# Varying a minibinder against a Synechococcus LuxR family regulator

Our target is a LuxR family transcriptional regulator from an unclassified Synechococcus.

Target sequence: MTTAAGPALPDPGADALTPAEARVVRLLQRGLSNRAMAERLVLSPRTIESHLSSALGKSGCRNRLELLLWSLTPAIAPALGDRARDNVS

Starting minibinder: SPALRALLAAVAPAVIENKELLKLVAKYASLDQAKEFIRVMSPYAIKHGKADRLLSMLEDIMKEAREDGDTEFYNKIKEMRDIAKELASQ

Here is the predicted structure of the unmutated complex.
Amino acid sequence: MTTAAGPALPDPGADALTPAEARVVRLLQRGLSNRAMAERLVLSPRTIESHLSSALGKSGCRNRLELLLWSLTPAIAPALGDRARDNVS
Amino acid sequence: SPALRALLAAVAPAVIENKELLKLVAKYASLDQAKEFIRVMSPYAIKHGKADRLLSMLEDIMKEAREDGDTEFYNKIKEMRDIAKELASQ
């Protein structure tokens, strides 16, 4: 057994996110505010905050900056990018 | 914070090669976090012969922020640039 899992979900970490959470994190990488994310995804700001809160918990990050950085690490970025590919646009 | 520093160290190679990524991280950072960010980036840049590149990227971002009228962001980047200059002079 090689699953001596750490506090964050092990390989692959980005798969711990639901599709909705992954979409919010990808918009975070584009620099969107929570308001802009809500408008883009046609969701309430409260729902965006709920998705961000869940992503923070799953990644072990404490704030928005750490979540952005986590999503850009070599361990996470490739898996997250694959989820973003909904036909080029 | 130790977690923030670890994450910054992990992304430093990508950030140093990509001005838009540097700008994005700086936009999300508070002033205190931006100072911690540059304290991680500058030693990395110096070690890898990229101190001048880091300074040039910061100065480009300052110019863009000034042209956009974003005074708060301009001042944050200027503080980062000033710290990077000080560290590079060591």

Every structure and outcome here is a computer prediction rather than a measurement.

## L4I

We begin with L4I, and the binder is predicted to perform like the starting design, which remains the running best. In the binder's first helix, Leu4 rests on target Leu65. Isoleucine keeps that contact and adds target Leu69, to no evident benefit.

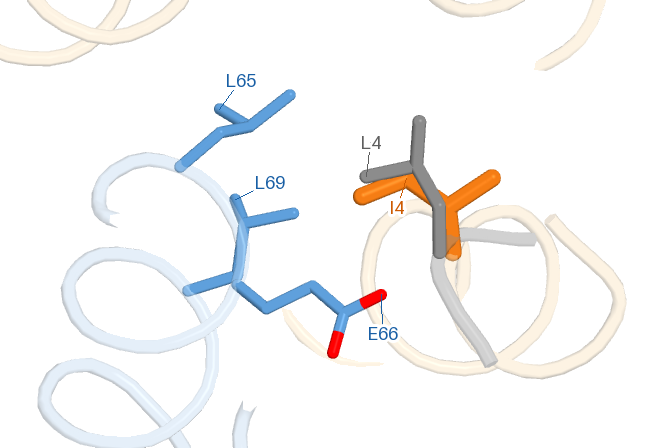
L4I beside target Leu65, Glu66 and Leu69, with the old side chain gray, the new one orange and target residues blue. Dashes in these pictures mark polar contacts in a single prediction; some don't hold up in repeat predictions, and the text doesn't count them.

## A3R

The short version for A3R: better predicted binding. Ala3, in the first helix, only grazes target Glu66. The much longer arginine reaches the backbone of target Ser59 and makes a hydrogen bond, which may be what helps at this stage. We carry A3R forward.

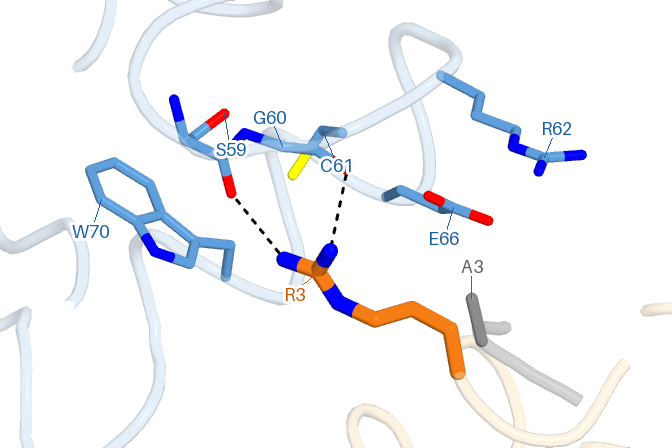
A3R with target Ser59, Gly60 and Glu66.

## A10I+L24F

The A10I+L24F mutant is predicted to bind the target worse than the running best. Position 10, in the first helix, stays against target Thr73. In the second helix, Leu24 lies on target Gln29 and Leu68, whereas phenylalanine shifts to Arg30 and Gly31. Binder Tyr28 also loses target Arg64. The ring may fit poorly, but we cannot separate the two changes.

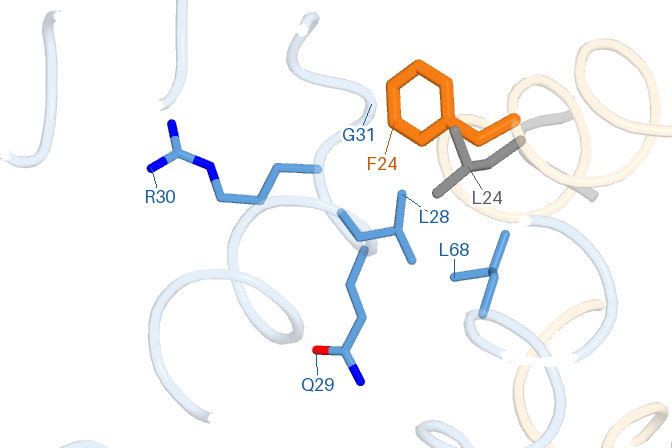
L24F with target Gln29, Arg30, Gly31 and Leu68.

## L7H

For L7H, the model reports impaired binding. Leu7, in the first helix, nestles against target Glu66, Leu69 and Trp70. Histidine gives up Glu66 and hydrogen-bonds to target Asp11. Elsewhere, binder Leu24 gains target Gly31 and binder Tyr28 loses target Arg64. A polar ring seems a poor trade for nonpolar packing here.

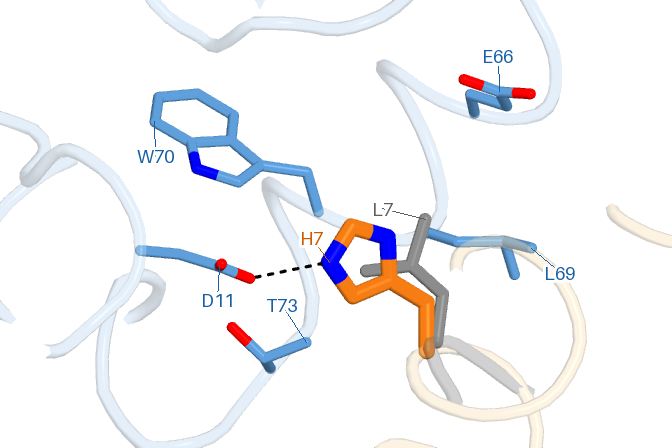
L7H with target Asp11, Glu66, Leu69 and Trp70.

## V25Y

With V25Y, predicted engagement of the target wanes sharply. Val25, in the second helix, touches target Leu69, and tyrosine reaches Leu65 as well. Why would more contact hurt? Probably the ring is too bulky to let the two surfaces settle together.

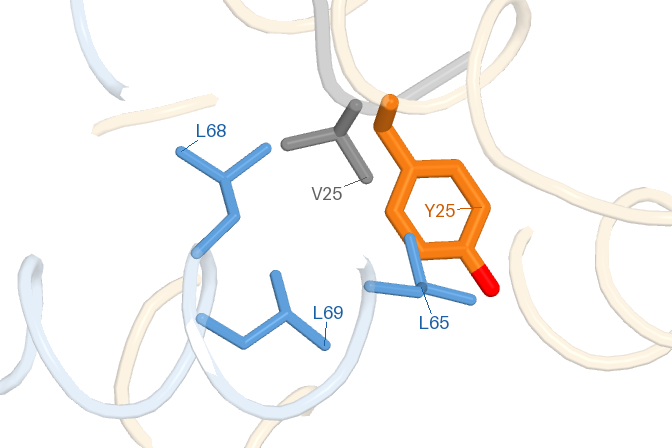
V25Y with target Leu65, Leu68 and Leu69.

## V25A

We assess V25A, and the binder is predicted to outperform the running best. Alanine trades valine's packing against target Leu69 for the lightest contact with Leu65, Leu68 and Leu69, while binder Leu24 gains target Gly31. A smaller residue may let the helix seat more comfortably. We keep V25A.

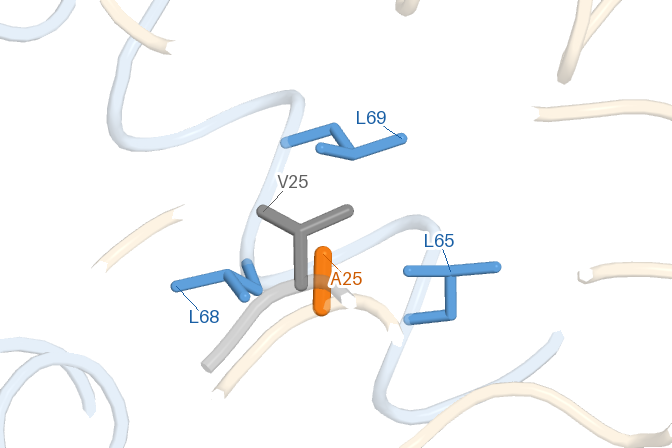
V25A with target Leu65, Leu68 and Leu69.

## A10W+L21D

In short, A10W+L21D is predicted to bind worse than the running best. Tryptophan extends position 10's contacts from target Thr73 to Leu9 and Pro74. In the second helix, aspartate takes Leu21's place against target Leu72. Putting a charge against a leucine is plausibly costly, although the large tryptophan could also be responsible.

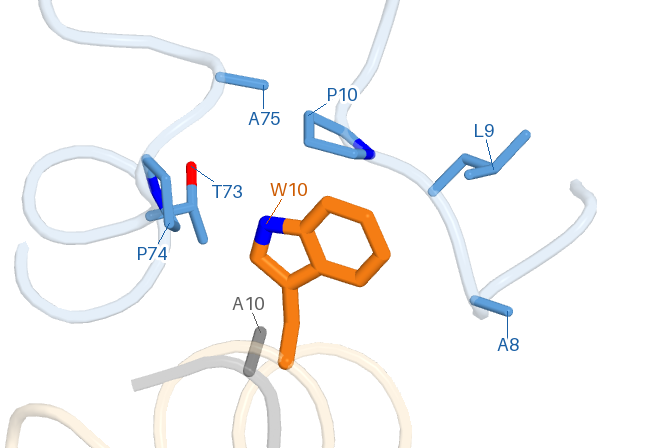
A10W with target Leu9, Thr73 and Pro74.

## L8T+V11A

The prediction has L8T+V11A binding better than the running best. Both changes trim the first helix. Thr8 nearly lets go of target Leu69, which Leu8 packs against, and Ala11 keeps valine's contacts with target Leu69 and Leu72 but drops Thr73. Phe37, in the binder's third helix, now reaches Leu69, perhaps because there is more room. We carry both changes forward without knowing which matters more.

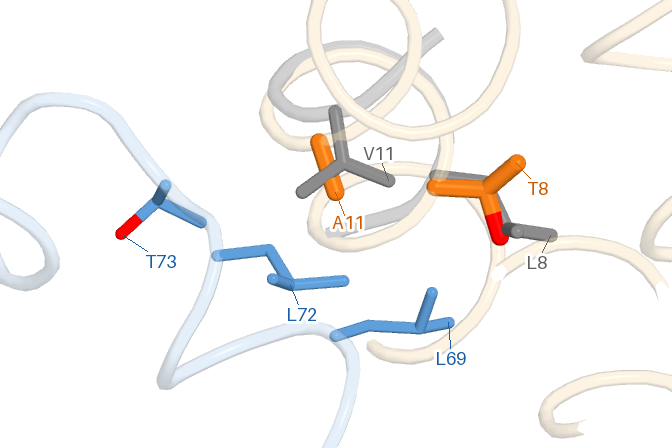
L8T+V11A with target Leu69, Leu72 and Thr73.

## L24E+F37L

The model's answer for L24E+F37L is impaired binding. Of Leu24's target partners, Gln29, Gly31 and Leu68, glutamate retains only Gly31. Leu37 merely brushes target Leu65 and Leu69, where Phe37 rests against Leu69. Both changes thin the packing, so either could contribute.

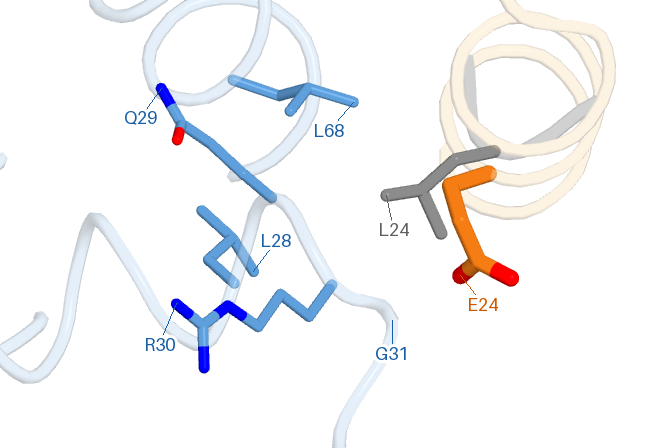
L24E with target Gln29, Gly31 and Leu68.

## A10S+A25Y

Computed engagement falls steeply with A10S+A25Y. Serine, like alanine, touches target Thr73. Tyr25 presses on target Leu65 and Leu69, where alanine makes hardly any contact, and binder Tyr28 loses its hydrogen bond to the backbone of target Leu28. Given V25Y, crowding at position 25 is our main suspect.

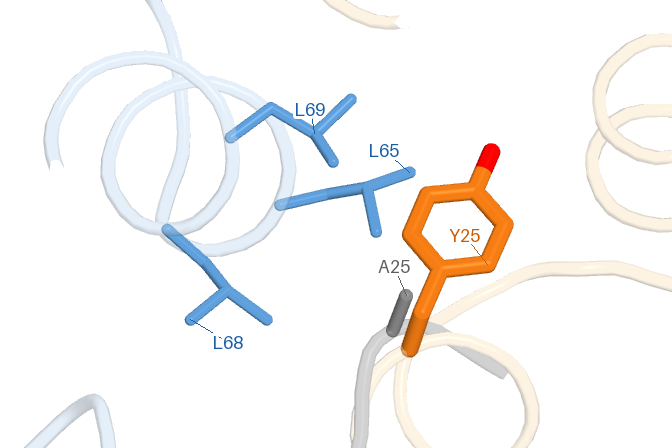
A25Y with target Leu65, Leu68 and Leu69.

## L7V

When we assess L7V, the modelled binder performs like the running best. Valine preserves leucine's contacts with target Glu66, Leu69 and Trp70, and binder Leu4 picks up Glu66. A smaller aliphatic side chain apparently suffices, but Leu7 stays.

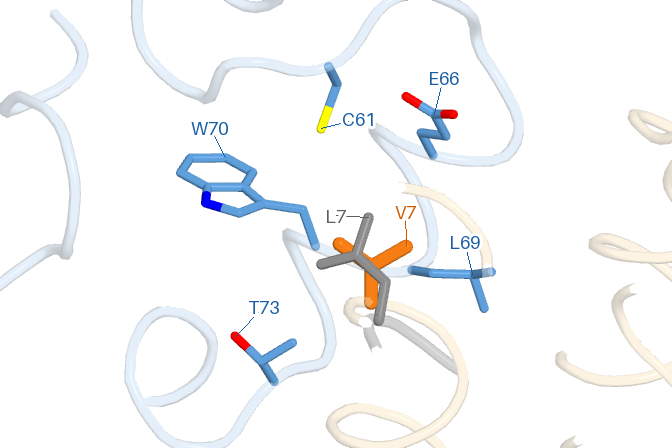
L7V with target Glu66, Leu69 and Trp70.

## A29F

The short version for A29F: far worse predicted binding. Ala29 sits in a binder loop, just within reach of target Leu65. Phenylalanine packs against that leucine, but binder Gln33 loses Leu65, binder Phe37 loses target Leu69, and binder Tyr28 loses its hydrogen bond. The ring appears to wedge its neighbours away from the target.

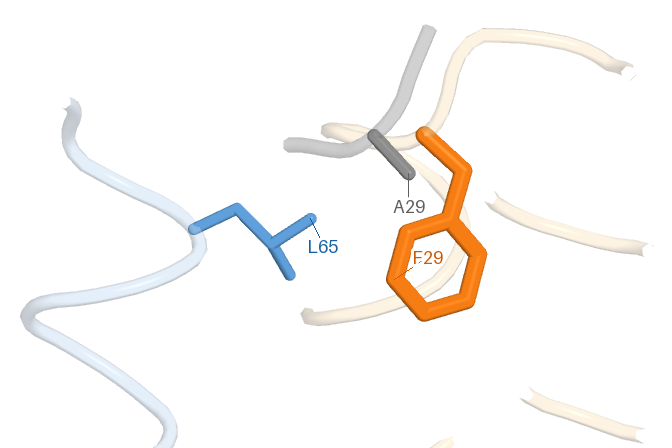
A29F with target Leu65.

## R3A+L21F

According to the prediction, R3A+L21F binds about as well as the running best, which we retain. Arg3 by now hydrogen-bonds to the backbones of target Ser59 and Gly60 and leans on Glu66, while alanine only skims target Arg62 and Glu66. Phe21 keeps target Leu72, and binder Leu24 swaps target Leu68 for Arg30. The contacts don't explain why losing those hydrogen bonds costs so little.

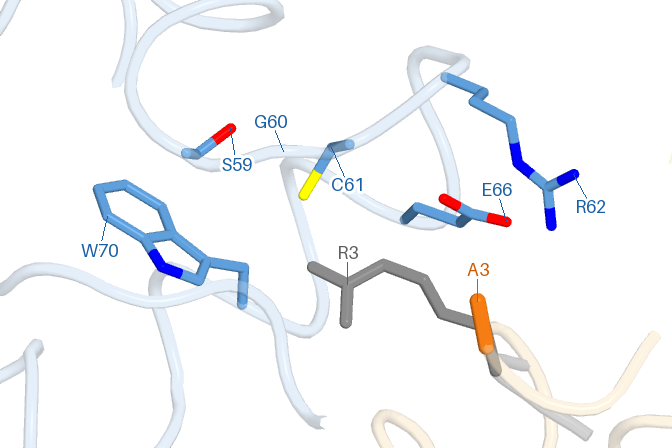
R3A with target Ser59, Gly60, Arg62 and Glu66.

## L7M+A29I

For L7M+A29I, the model reports severely impaired binding. Methionine keeps Leu7's partners and adds target Pro10, while Ile29 bears on target Leu65, which alanine hardly meets. Binder Arg3 loses its bond to target Ser59 and lies against the similarly charged target Arg62. Bulk at position 29 would echo A29F, though methionine may share the blame.

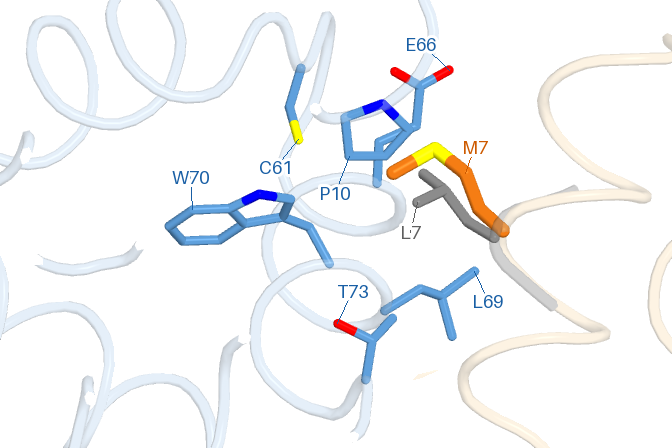
L7M with target Pro10, Glu66, Leu69 and Trp70.

## L21F

With L21F alone, predicted engagement persists essentially unchanged. Either side chain covers target Leu72, and we keep leucine. This makes it less likely that phenylalanine masks a loss in R3A+L21F, so Arg3 may be dispensable in the current design.

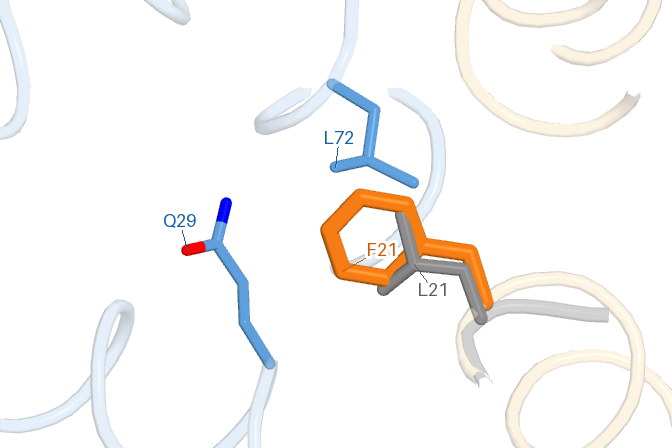
L21F with target Gln29 and Leu72.

## L24T

We assess L24T, and its predicted performance matches the running best. Threonine gives up leucine's contacts with target Gln29 and Gly31 but holds on to Leu68. A small, uncharged side chain seems adequate, though we stay with Leu24.

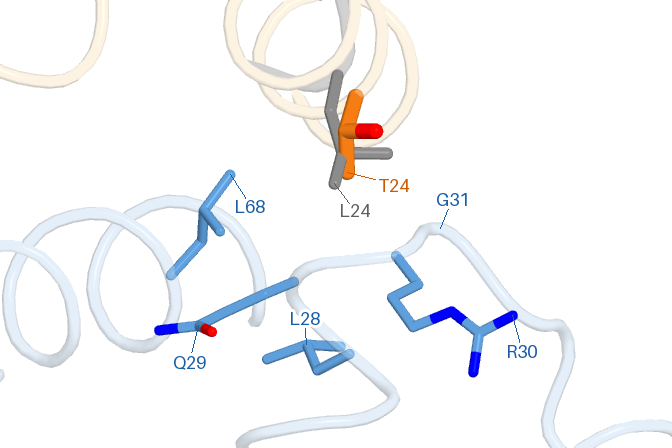
L24T with target Gln29, Gly31 and Leu68.

## L4P

In brief, L4P is expected to leave binding about the same. Proline loses Leu4's contact with target Leu65 and only grazes Arg62 and Glu66. Proline usually disrupts helices, but may be tolerated this near the start of one. The running best stands.

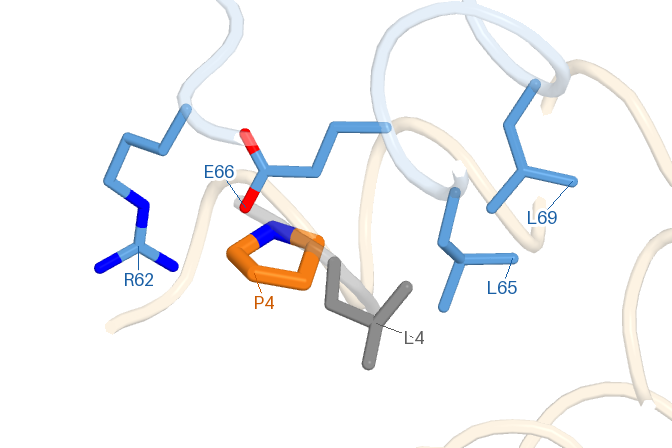
L4P with target Arg62, Leu65 and Glu66.

## Q33E

The prediction has Q33E binding much like the running best. In the third helix, glutamate keeps glutamine's contact with target Leu65 and adds a hydrogen bond to Asn63. The cost of drawing a charge out of water may offset that bond. We keep Gln33.

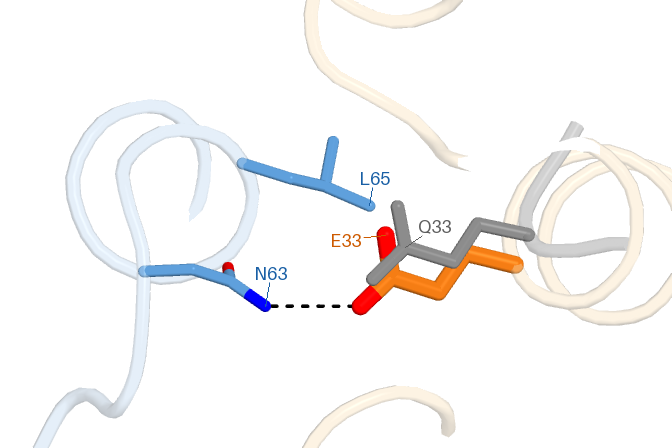
Q33E with target Asn63 and Leu65.

## L24E

The model's answer for L24E alone is impaired binding. Glutamate again loses target Gln29 and Leu68 and retains Gly31, so it hurts even without F37L. Other mutants shed one or the other of those contacts harmlessly, which suggests that the trouble is the charge, or losing both together.

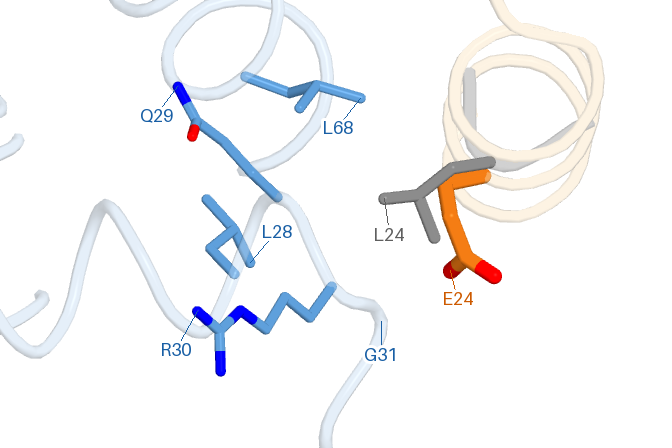
L24E with target Gln29, Gly31 and Leu68.

## A3R+L8T+V11A+V25A

Our overall best combines A3R+L8T+V11A+V25A. It is predicted to bind far better than the start, with a confidently modelled interface.

Final sequence: SPRLRALTAAAAPAVIENKELLKLAAKYASLDQAKEFIRVMSPYAIKHGKADRLLSMLEDIMKEAREDGDTEFYNKIKEMRDIAKELASQ

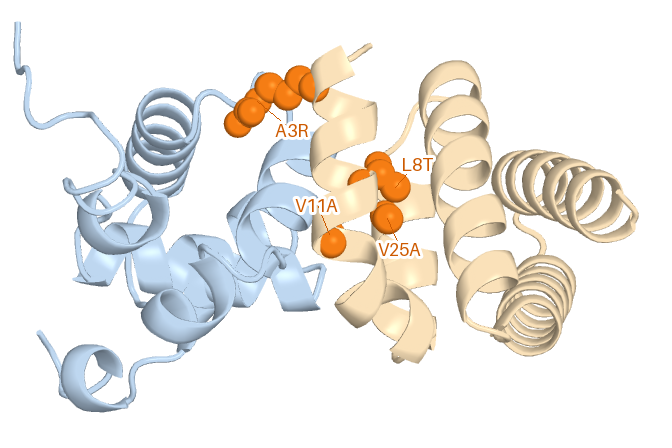
The final complex, with the target pale blue, the binder pale orange and the side chains of A3R+L8T+V11A+V25A as orange spheres.

So what does this target want? The predictions favor a snug, nonpolar cover over its Leu65, Leu68, Leu69 and Leu72. On the binder, that means an aliphatic residue at position 7, leucine or phenylalanine at 21, and leucine or threonine at 24. Binder Tyr28 supplies broad packing and a hydrogen bond to the target backbone, and binder Phe37 meets target Leu69, though no mutant isolates either one.

Around that core, binder Ala10 rests on target Thr73, and positions 4 and 33 tolerate the changes tried. Arg3 reaches the target backbone, helping early but seeming optional later.

The predictions also favor leaving room, with alanine at binder positions 25 and 29 and the compact pairing of Thr8 with Ala11. They disfavor histidine at 7, glutamate at 24, possibly aspartate at 21, and above all bulk at 25 or 29, where extra contact comes with much weaker predicted binding.